Student: The target is a DUF1330 domain-containing protein from Alphaproteobacteria, with this sequence: MTAFYIARVDITDRETYAEYARIAPGTVIAHGGKYRVRDGRTKTLEGKENNARNVVIEFPSFAQAEAWYNSPEYQAIIPTRQEASESDHFIVEGYW

The starting minibinder is: SVELSEEEEKELYGQLSPFYSLLAEVAKSPNMSKKQKKKAIKIIFKLMKKVIDEFEKEVEEKRKQ

Modelled complex:
């Protein structure tokens, strides 16, 4: 059953965030993840205006998404992301 | 920055594999302080940036042919 990592990221330090963003994809690819949305065009339809950078990554399973997030190599780069942004992150199981 | 194909991304991140292993070793180190880990990670980022920059230059050169 596929799973999706979803993040809505408000960048507060663009240069520092760029350091993270150049490196993060290698950790994703190593765990079988594929980017489906990487800061694509966003249109707010209802509710509060969403100016965030939106990220959606598809993983082959919920367990692989968890293994990626908890991997030591990804955990090592999380502080750089956190220094440079304010964001929400979660994993959700796909529907078949 | 250069937009890479799926094949080019796979090649690049394959070349970076030793650096992801180093990041993991730093993260797991019991003998490093938080400050030491942060410094080591920044050095590893700099090395990775050089590899990425060189790879992107090579891609651009091939596309001129």
């Amino acid at each position: 059953m596929t799973a999706f990592y979803i993040a809505r990221v408000d960048i507060t330090d663009r240069e520092t965030y760029a350091e993270y963003a150049r490196i993060a994809p290698g950790t994703v690819i190593a765990h079988g993840g594929k980017y489906r949305v990487r800061d694509g065009r966003t249109k707010t339809l209802e509710g509060k205006e969403n100016n965030a950078r939106n990220v959606v990554i598809e993983f082959p399973s919920f367990a692989q998404a968890e293994a990626w997030y908890n991997s030591p190599e990804y955990q090592a780069i999380i502080p750089t992301r956190q220094e440079a942004s304010e964001s929400d992150h979660f994993i959700v199981e796909g529907y078949w | 920055s250069v937009e890479l194909s799926e094949e080019e991304e796979k090649e690049l991140y394959g070349q970076l594999s030793p650096f992801y292993s180093l990041l993991a070793e730093v993260a797991k180190s019991p003998n490093m302080s938080k400050k030491q880990k942060k410094k080591a990670i920044k050095i590893i980022f700099k090395l990775m940036k050089k590899v990425i920059d060189e790879f992107e230059k090579e891609v651009e050169e091939k596309r001129k042919q």

Tutor: All structures and binding outcomes here are computed predictions rather than measurements.

Student: What does the first step, A to G at position 24 of the binder, do?

Tutor: It is predicted to be tolerated. A24, in the binder's first helix, rests against the target's P72 and E73, while glycine only grazes them. The methyl group seems to contribute little, and the starting design remains the template.

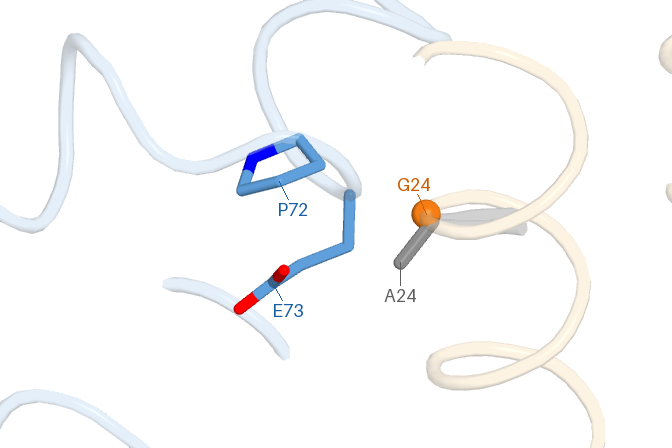
A to G at position 24 beside target P72 and E73, with the old side chain gray, the new one orange and target residues blue. Dashes in these pictures mark polar contacts in a single prediction; the text counts only contacts that most of the models share.

Student: And A to P at position 27, in the same helix?

Tutor: That is predicted to be damaging. Alanine touches target P72 and A76, but proline keeps only A76. Binder E9 also loses its salt bridge to target R38, and binder I41 its contact with A76. Proline lacks a backbone NH, so it may distort the helix.

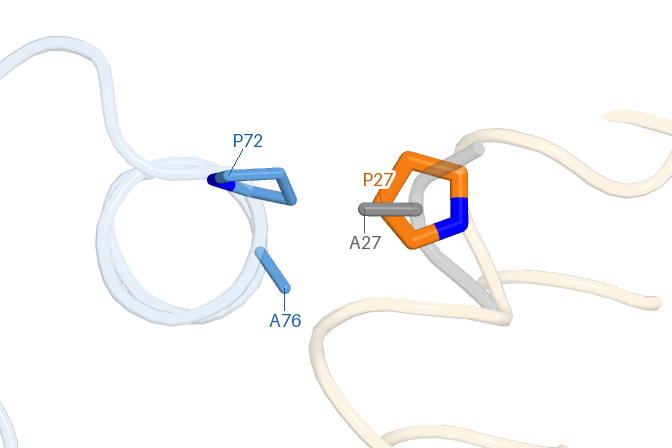
A to P at position 27, with target P72 and A76.

Student: What about A to E at position 27?

Tutor: This substitution is predicted to be advantageous. Glutamate keeps target P72 and A76 and also reaches Q75, plausibly laying its carbon stem on the surface while its polar tip stays in water. The E27 design becomes the template.

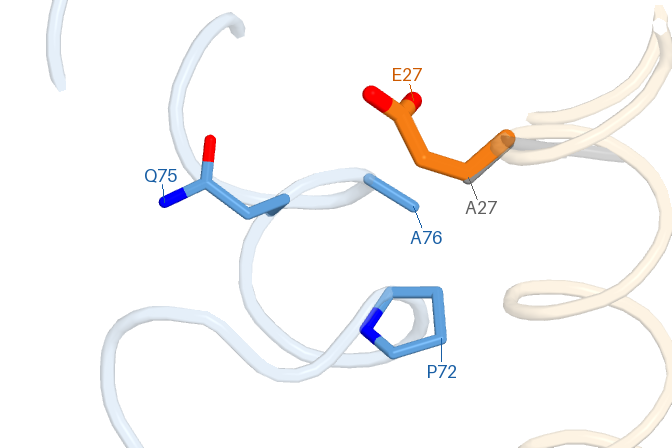
A to E at position 27, with target P72, Q75 and A76.

Student: How does A to G at position 24 fare on this template?

Tutor: It is again predicted to be tolerated. Contact with target P72 and E73 fades with no apparent cost or gain, so A24 stays.

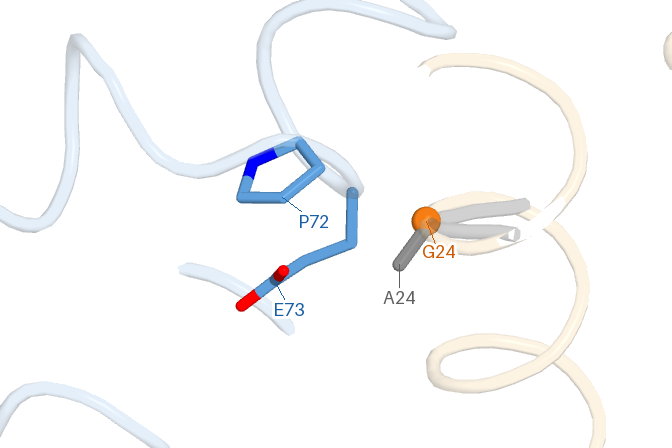
A to G at position 24, with target P72 and E73.

Student: Next is K to N at position 28.

Tutor: The change is predicted to be tolerated. Both residues lean on target P72 from the first helix, suggesting that this contact needs neither lysine's length nor its charge. The template keeps K28.

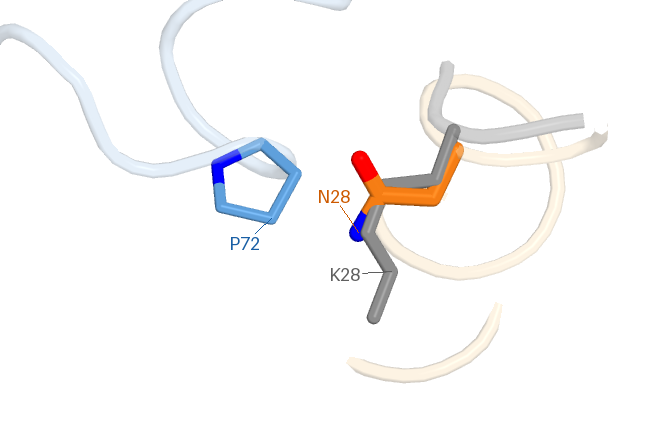
K to N at position 28, with target P72.

Student: What happens with Y to H at position 20?

Tutor: It is predicted to be severely damaging. The binder's Y20, in the first helix, hydrogen-bonds to the backbone of target I23 and lies against I23, G26 and T27. Histidine retains only G26 and T27. Elsewhere, binder L23 gains target I77 and binder K49 is no longer close to target R22, but these shifts do not compensate. The smaller ring probably cannot supply tyrosine's combination of broad packing and a far-reaching hydroxyl.

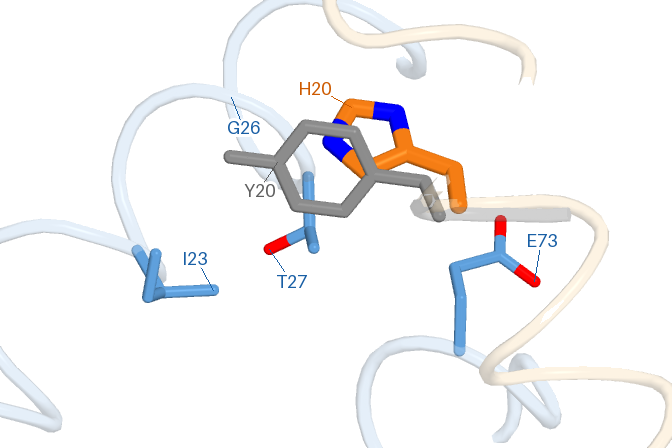
Y to H at position 20, with target I23, G26, T27 and E73.

Student: And A to Y at position 24?

Tutor: This is predicted to be strongly damaging. Tyrosine touches target P72 but gives up E73. Binder L23 loses target A76, and binder E27 loses P72 and Q75, although binder Y20 and K38 pick up target E73 and E83, respectively. The large ring appears to disturb how the first helix sits.

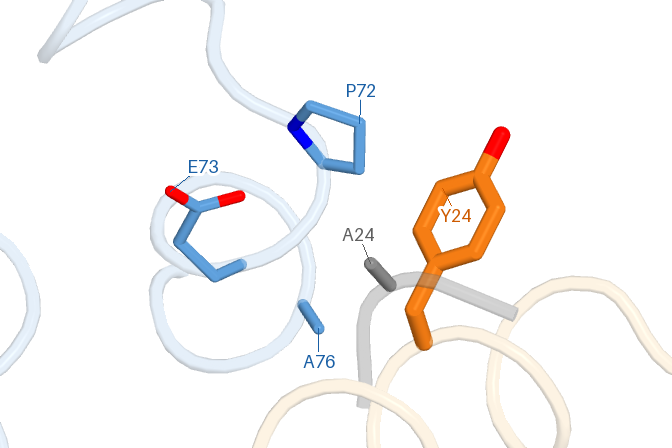
A to Y at position 24, with target P72, E73 and A76.

Student: What does E to L at position 27 give?

Tutor: Leucine is predicted to be damaging. It meets the same target residues as glutamate, P72, Q75 and A76, while binder L23 loses A76. A wholly nonpolar side chain may suit this spot less well, though its own contacts do not explain the drop.

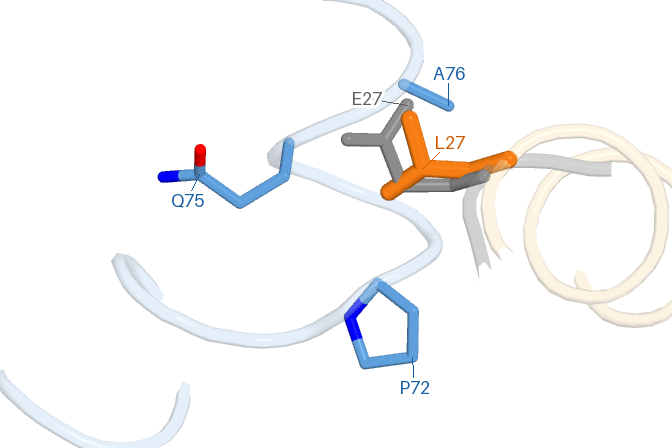
E to L at position 27, with target P72, Q75 and A76.

Student: How about F to M at position 45, in the second helix?

Tutor: That is predicted to be advantageous, and M45 joins the template. Both side chains nestle against target I23, I77 and T80, so no new partner accounts for the gain. Flexible methionine may fit this largely hydrophobic patch better than a rigid ring.

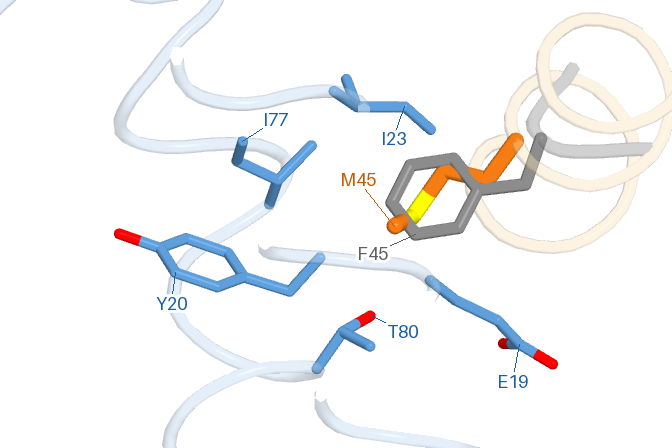
F to M at position 45, with target E19, Y20, I23, I77 and T80.

Student: With M45 in place, what about A to G at position 24?

Tutor: As before, it is predicted to be tolerated. Glycine hardly reaches target P72 and E73, which alanine does touch, and the template is unchanged.

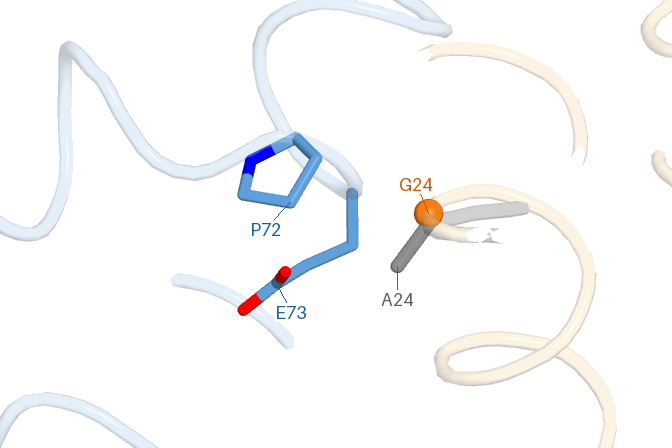
A to G at position 24, with target P72 and E73.

Student: And K to Y at position 10?

Tutor: Tyrosine is predicted to be tolerated. K10, early in the first helix, has no lasting contact with the target, whereas the ring reaches target I29. That extra contact brings no clear benefit, perhaps because it is peripheral, so K10 stays.

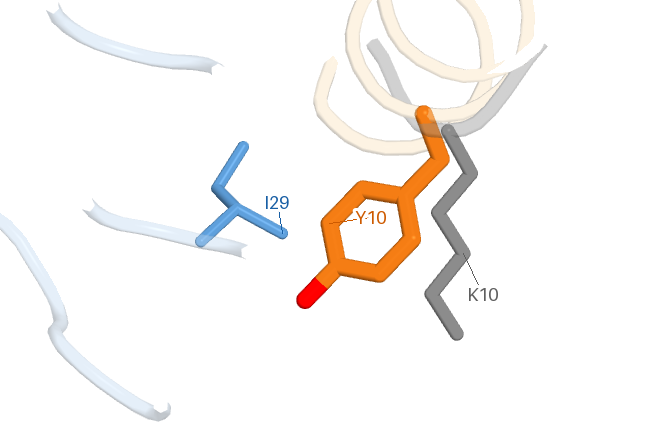
K to Y at position 10, with target I29.

Student: What about K to L at position 49?

Tutor: This step is predicted to be advantageous. Lysine in the second helix puts a positive charge near the target's positive R22. Leucine removes that pairing and packs against target E19, R22 and I23. Both reduced repulsion and better nonpolar contact probably help. L49 is carried forward with E27 and M45.

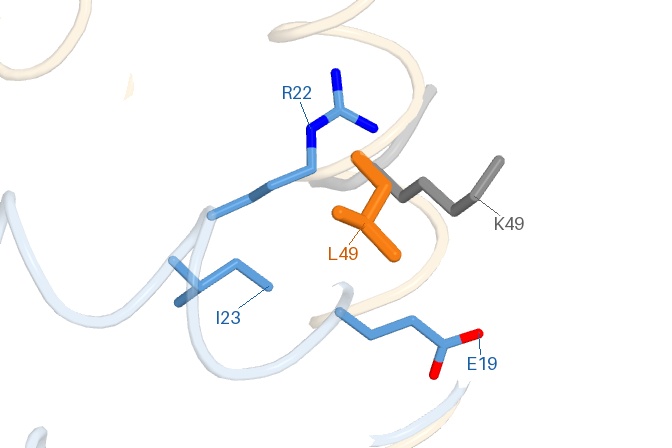
K to L at position 49, with target E19, R22 and I23.

Student: Next comes I to L at position 41.

Tutor: The swap is predicted to be tolerated. Either isomer touches target A76 from the second helix, so the branching seems to matter little. The template retains I41.

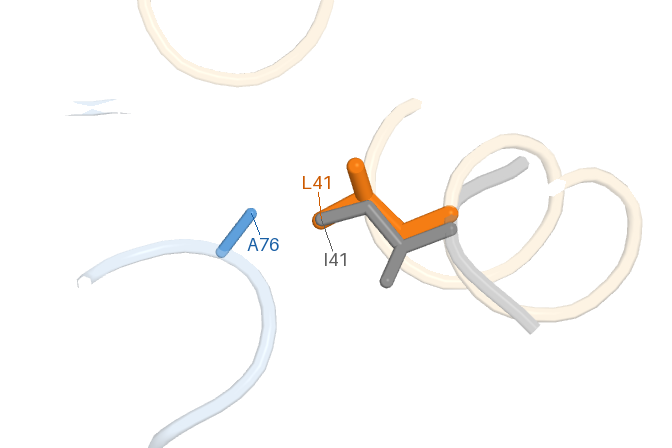
I to L at position 41, with target A76.

Student: How does E to N at position 27 do?

Tutor: Asparagine is predicted to be tolerated. It keeps target P72 and A76 but falls short of Q75, while binder L23 gains target E73. Neither the negative charge nor the Q75 contact looks essential on this template, though E27 stays.

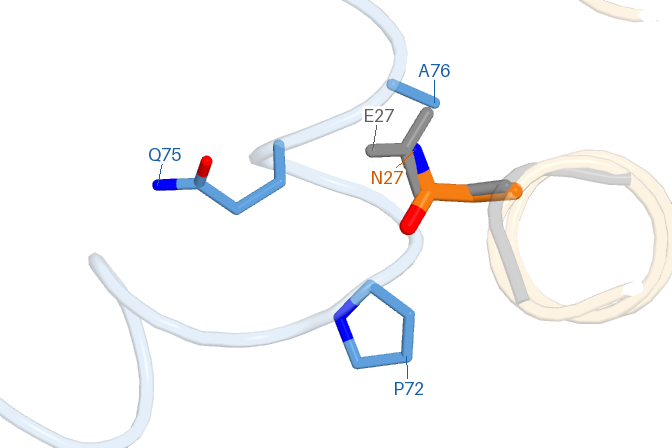
E to N at position 27, with target P72, Q75 and A76.

Student: And K to R at position 42?

Tutor: It is predicted to be tolerated. In the template, K42 of the second helix forms a salt bridge with target E83, and arginine does the same. Either positive group apparently serves, and K42 is kept.

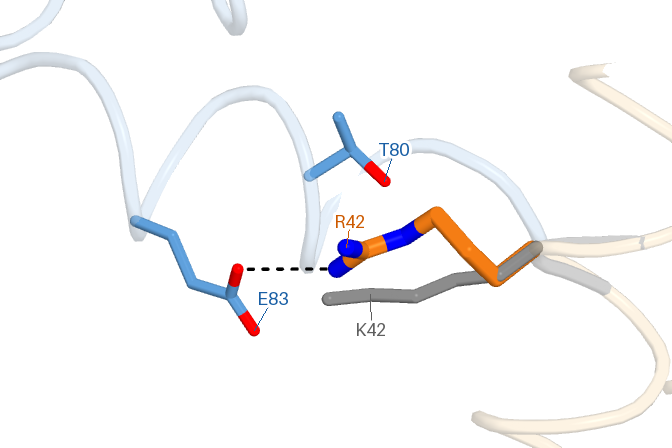
K to R at position 42, with target T80 and E83.

Student: What of E to K at position 27?

Tutor: The charge reversal is predicted to be tolerated. Lysine covers target P72, Q75 and A76 just as glutamate does. None of these is charged, which may be why the sign matters little. The template is unchanged.

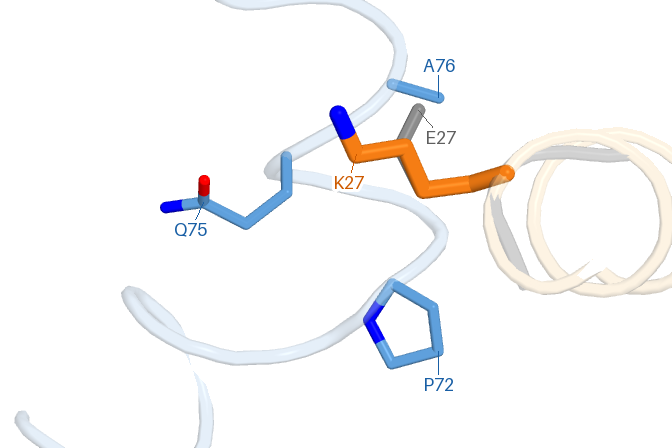
E to K at position 27, with target P72, Q75 and A76.

Student: How about L to I at position 49?

Tutor: Isoleucine is predicted to be tolerated. It preserves the packing on target E19, R22 and I23 and, like leucine, places no charge beside R22. L49 remains.

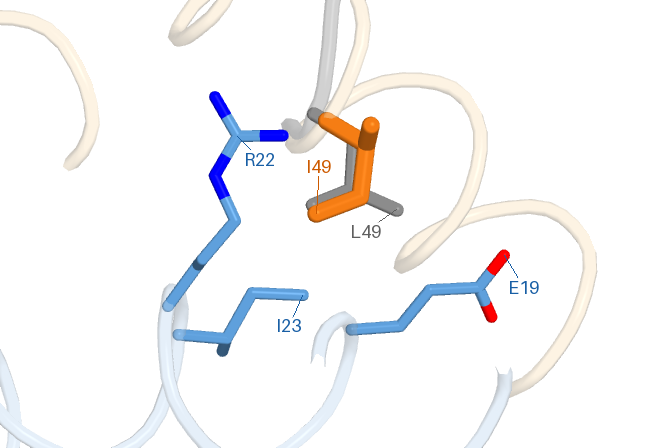
L to I at position 49, with target E19, R22 and I23.

Student: And E to Y at position 27?

Tutor: That is predicted to be tolerated, so E27 stays. Tyrosine also spans target P72, Q75 and A76, suggesting there is room for bulk. Unlike leucine, all the tolerated replacements carry a polar group, but leucine is compared on an earlier template, so the pattern is tentative.

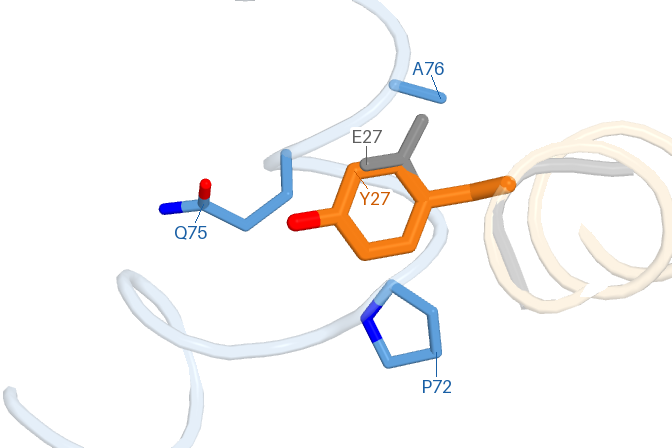
E to Y at position 27, with target P72, Q75 and A76.

Student: What does A to I at position 24 do?

Tutor: It is predicted to be tolerated, and A24 is retained. Isoleucine keeps both target P72 and E73, where tyrosine keeps only P72. The site seems to accept moderate bulk without rewarding it.

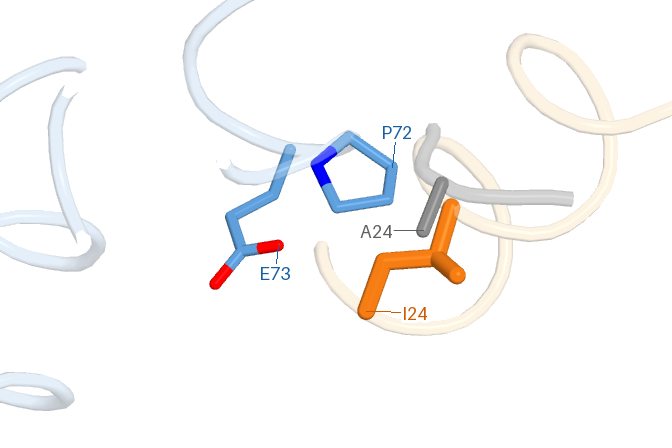
A to I at position 24, with target P72 and E73.

Student: Which design is best overall?

Tutor: The template carrying A to E at position 27, F to M at position 45 and K to L at position 49. It is predicted to be far better than the start, with a confidently modelled interface. Its sequence is: SVELSEEEEKELYGQLSPFYSLLAEVEKSPNMSKKQKKKAIKIIMKLMLKVIDEFEKEVEEKRKQ

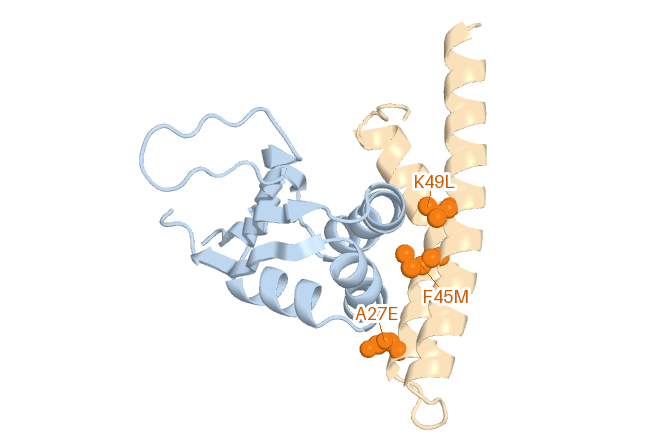
The final complex, with the target pale blue, the binder pale orange and the side chains that differ from the start as orange spheres.

Student: So what does this target want from a binder?

Tutor: The predictions favor two helices that surround the target's I23 with aromatic and aliphatic side chains. On the binder's first helix, they favor tyrosine at position 20, hydrogen-bonded to the I23 backbone. Binder Y13 makes a similar bond to the backbone of target R22 and covers P25, G26 and I29, though no step tests it. Position 24 suits a small or medium side chain, and position 27 seems to prefer one with a polar group, of either charge or none.

On the second helix, they favor methionine over phenylalanine at position 45, and leucine or isoleucine at 49 and 41. Charges complement the target: binder K38 and K42 pair with E83, and binder D53 and E56 with R22, although only position 42 is varied.

The choices predicted to hurt are histidine at 20, tyrosine at 24, proline or leucine at 27, and lysine at 49, beside the target's R22.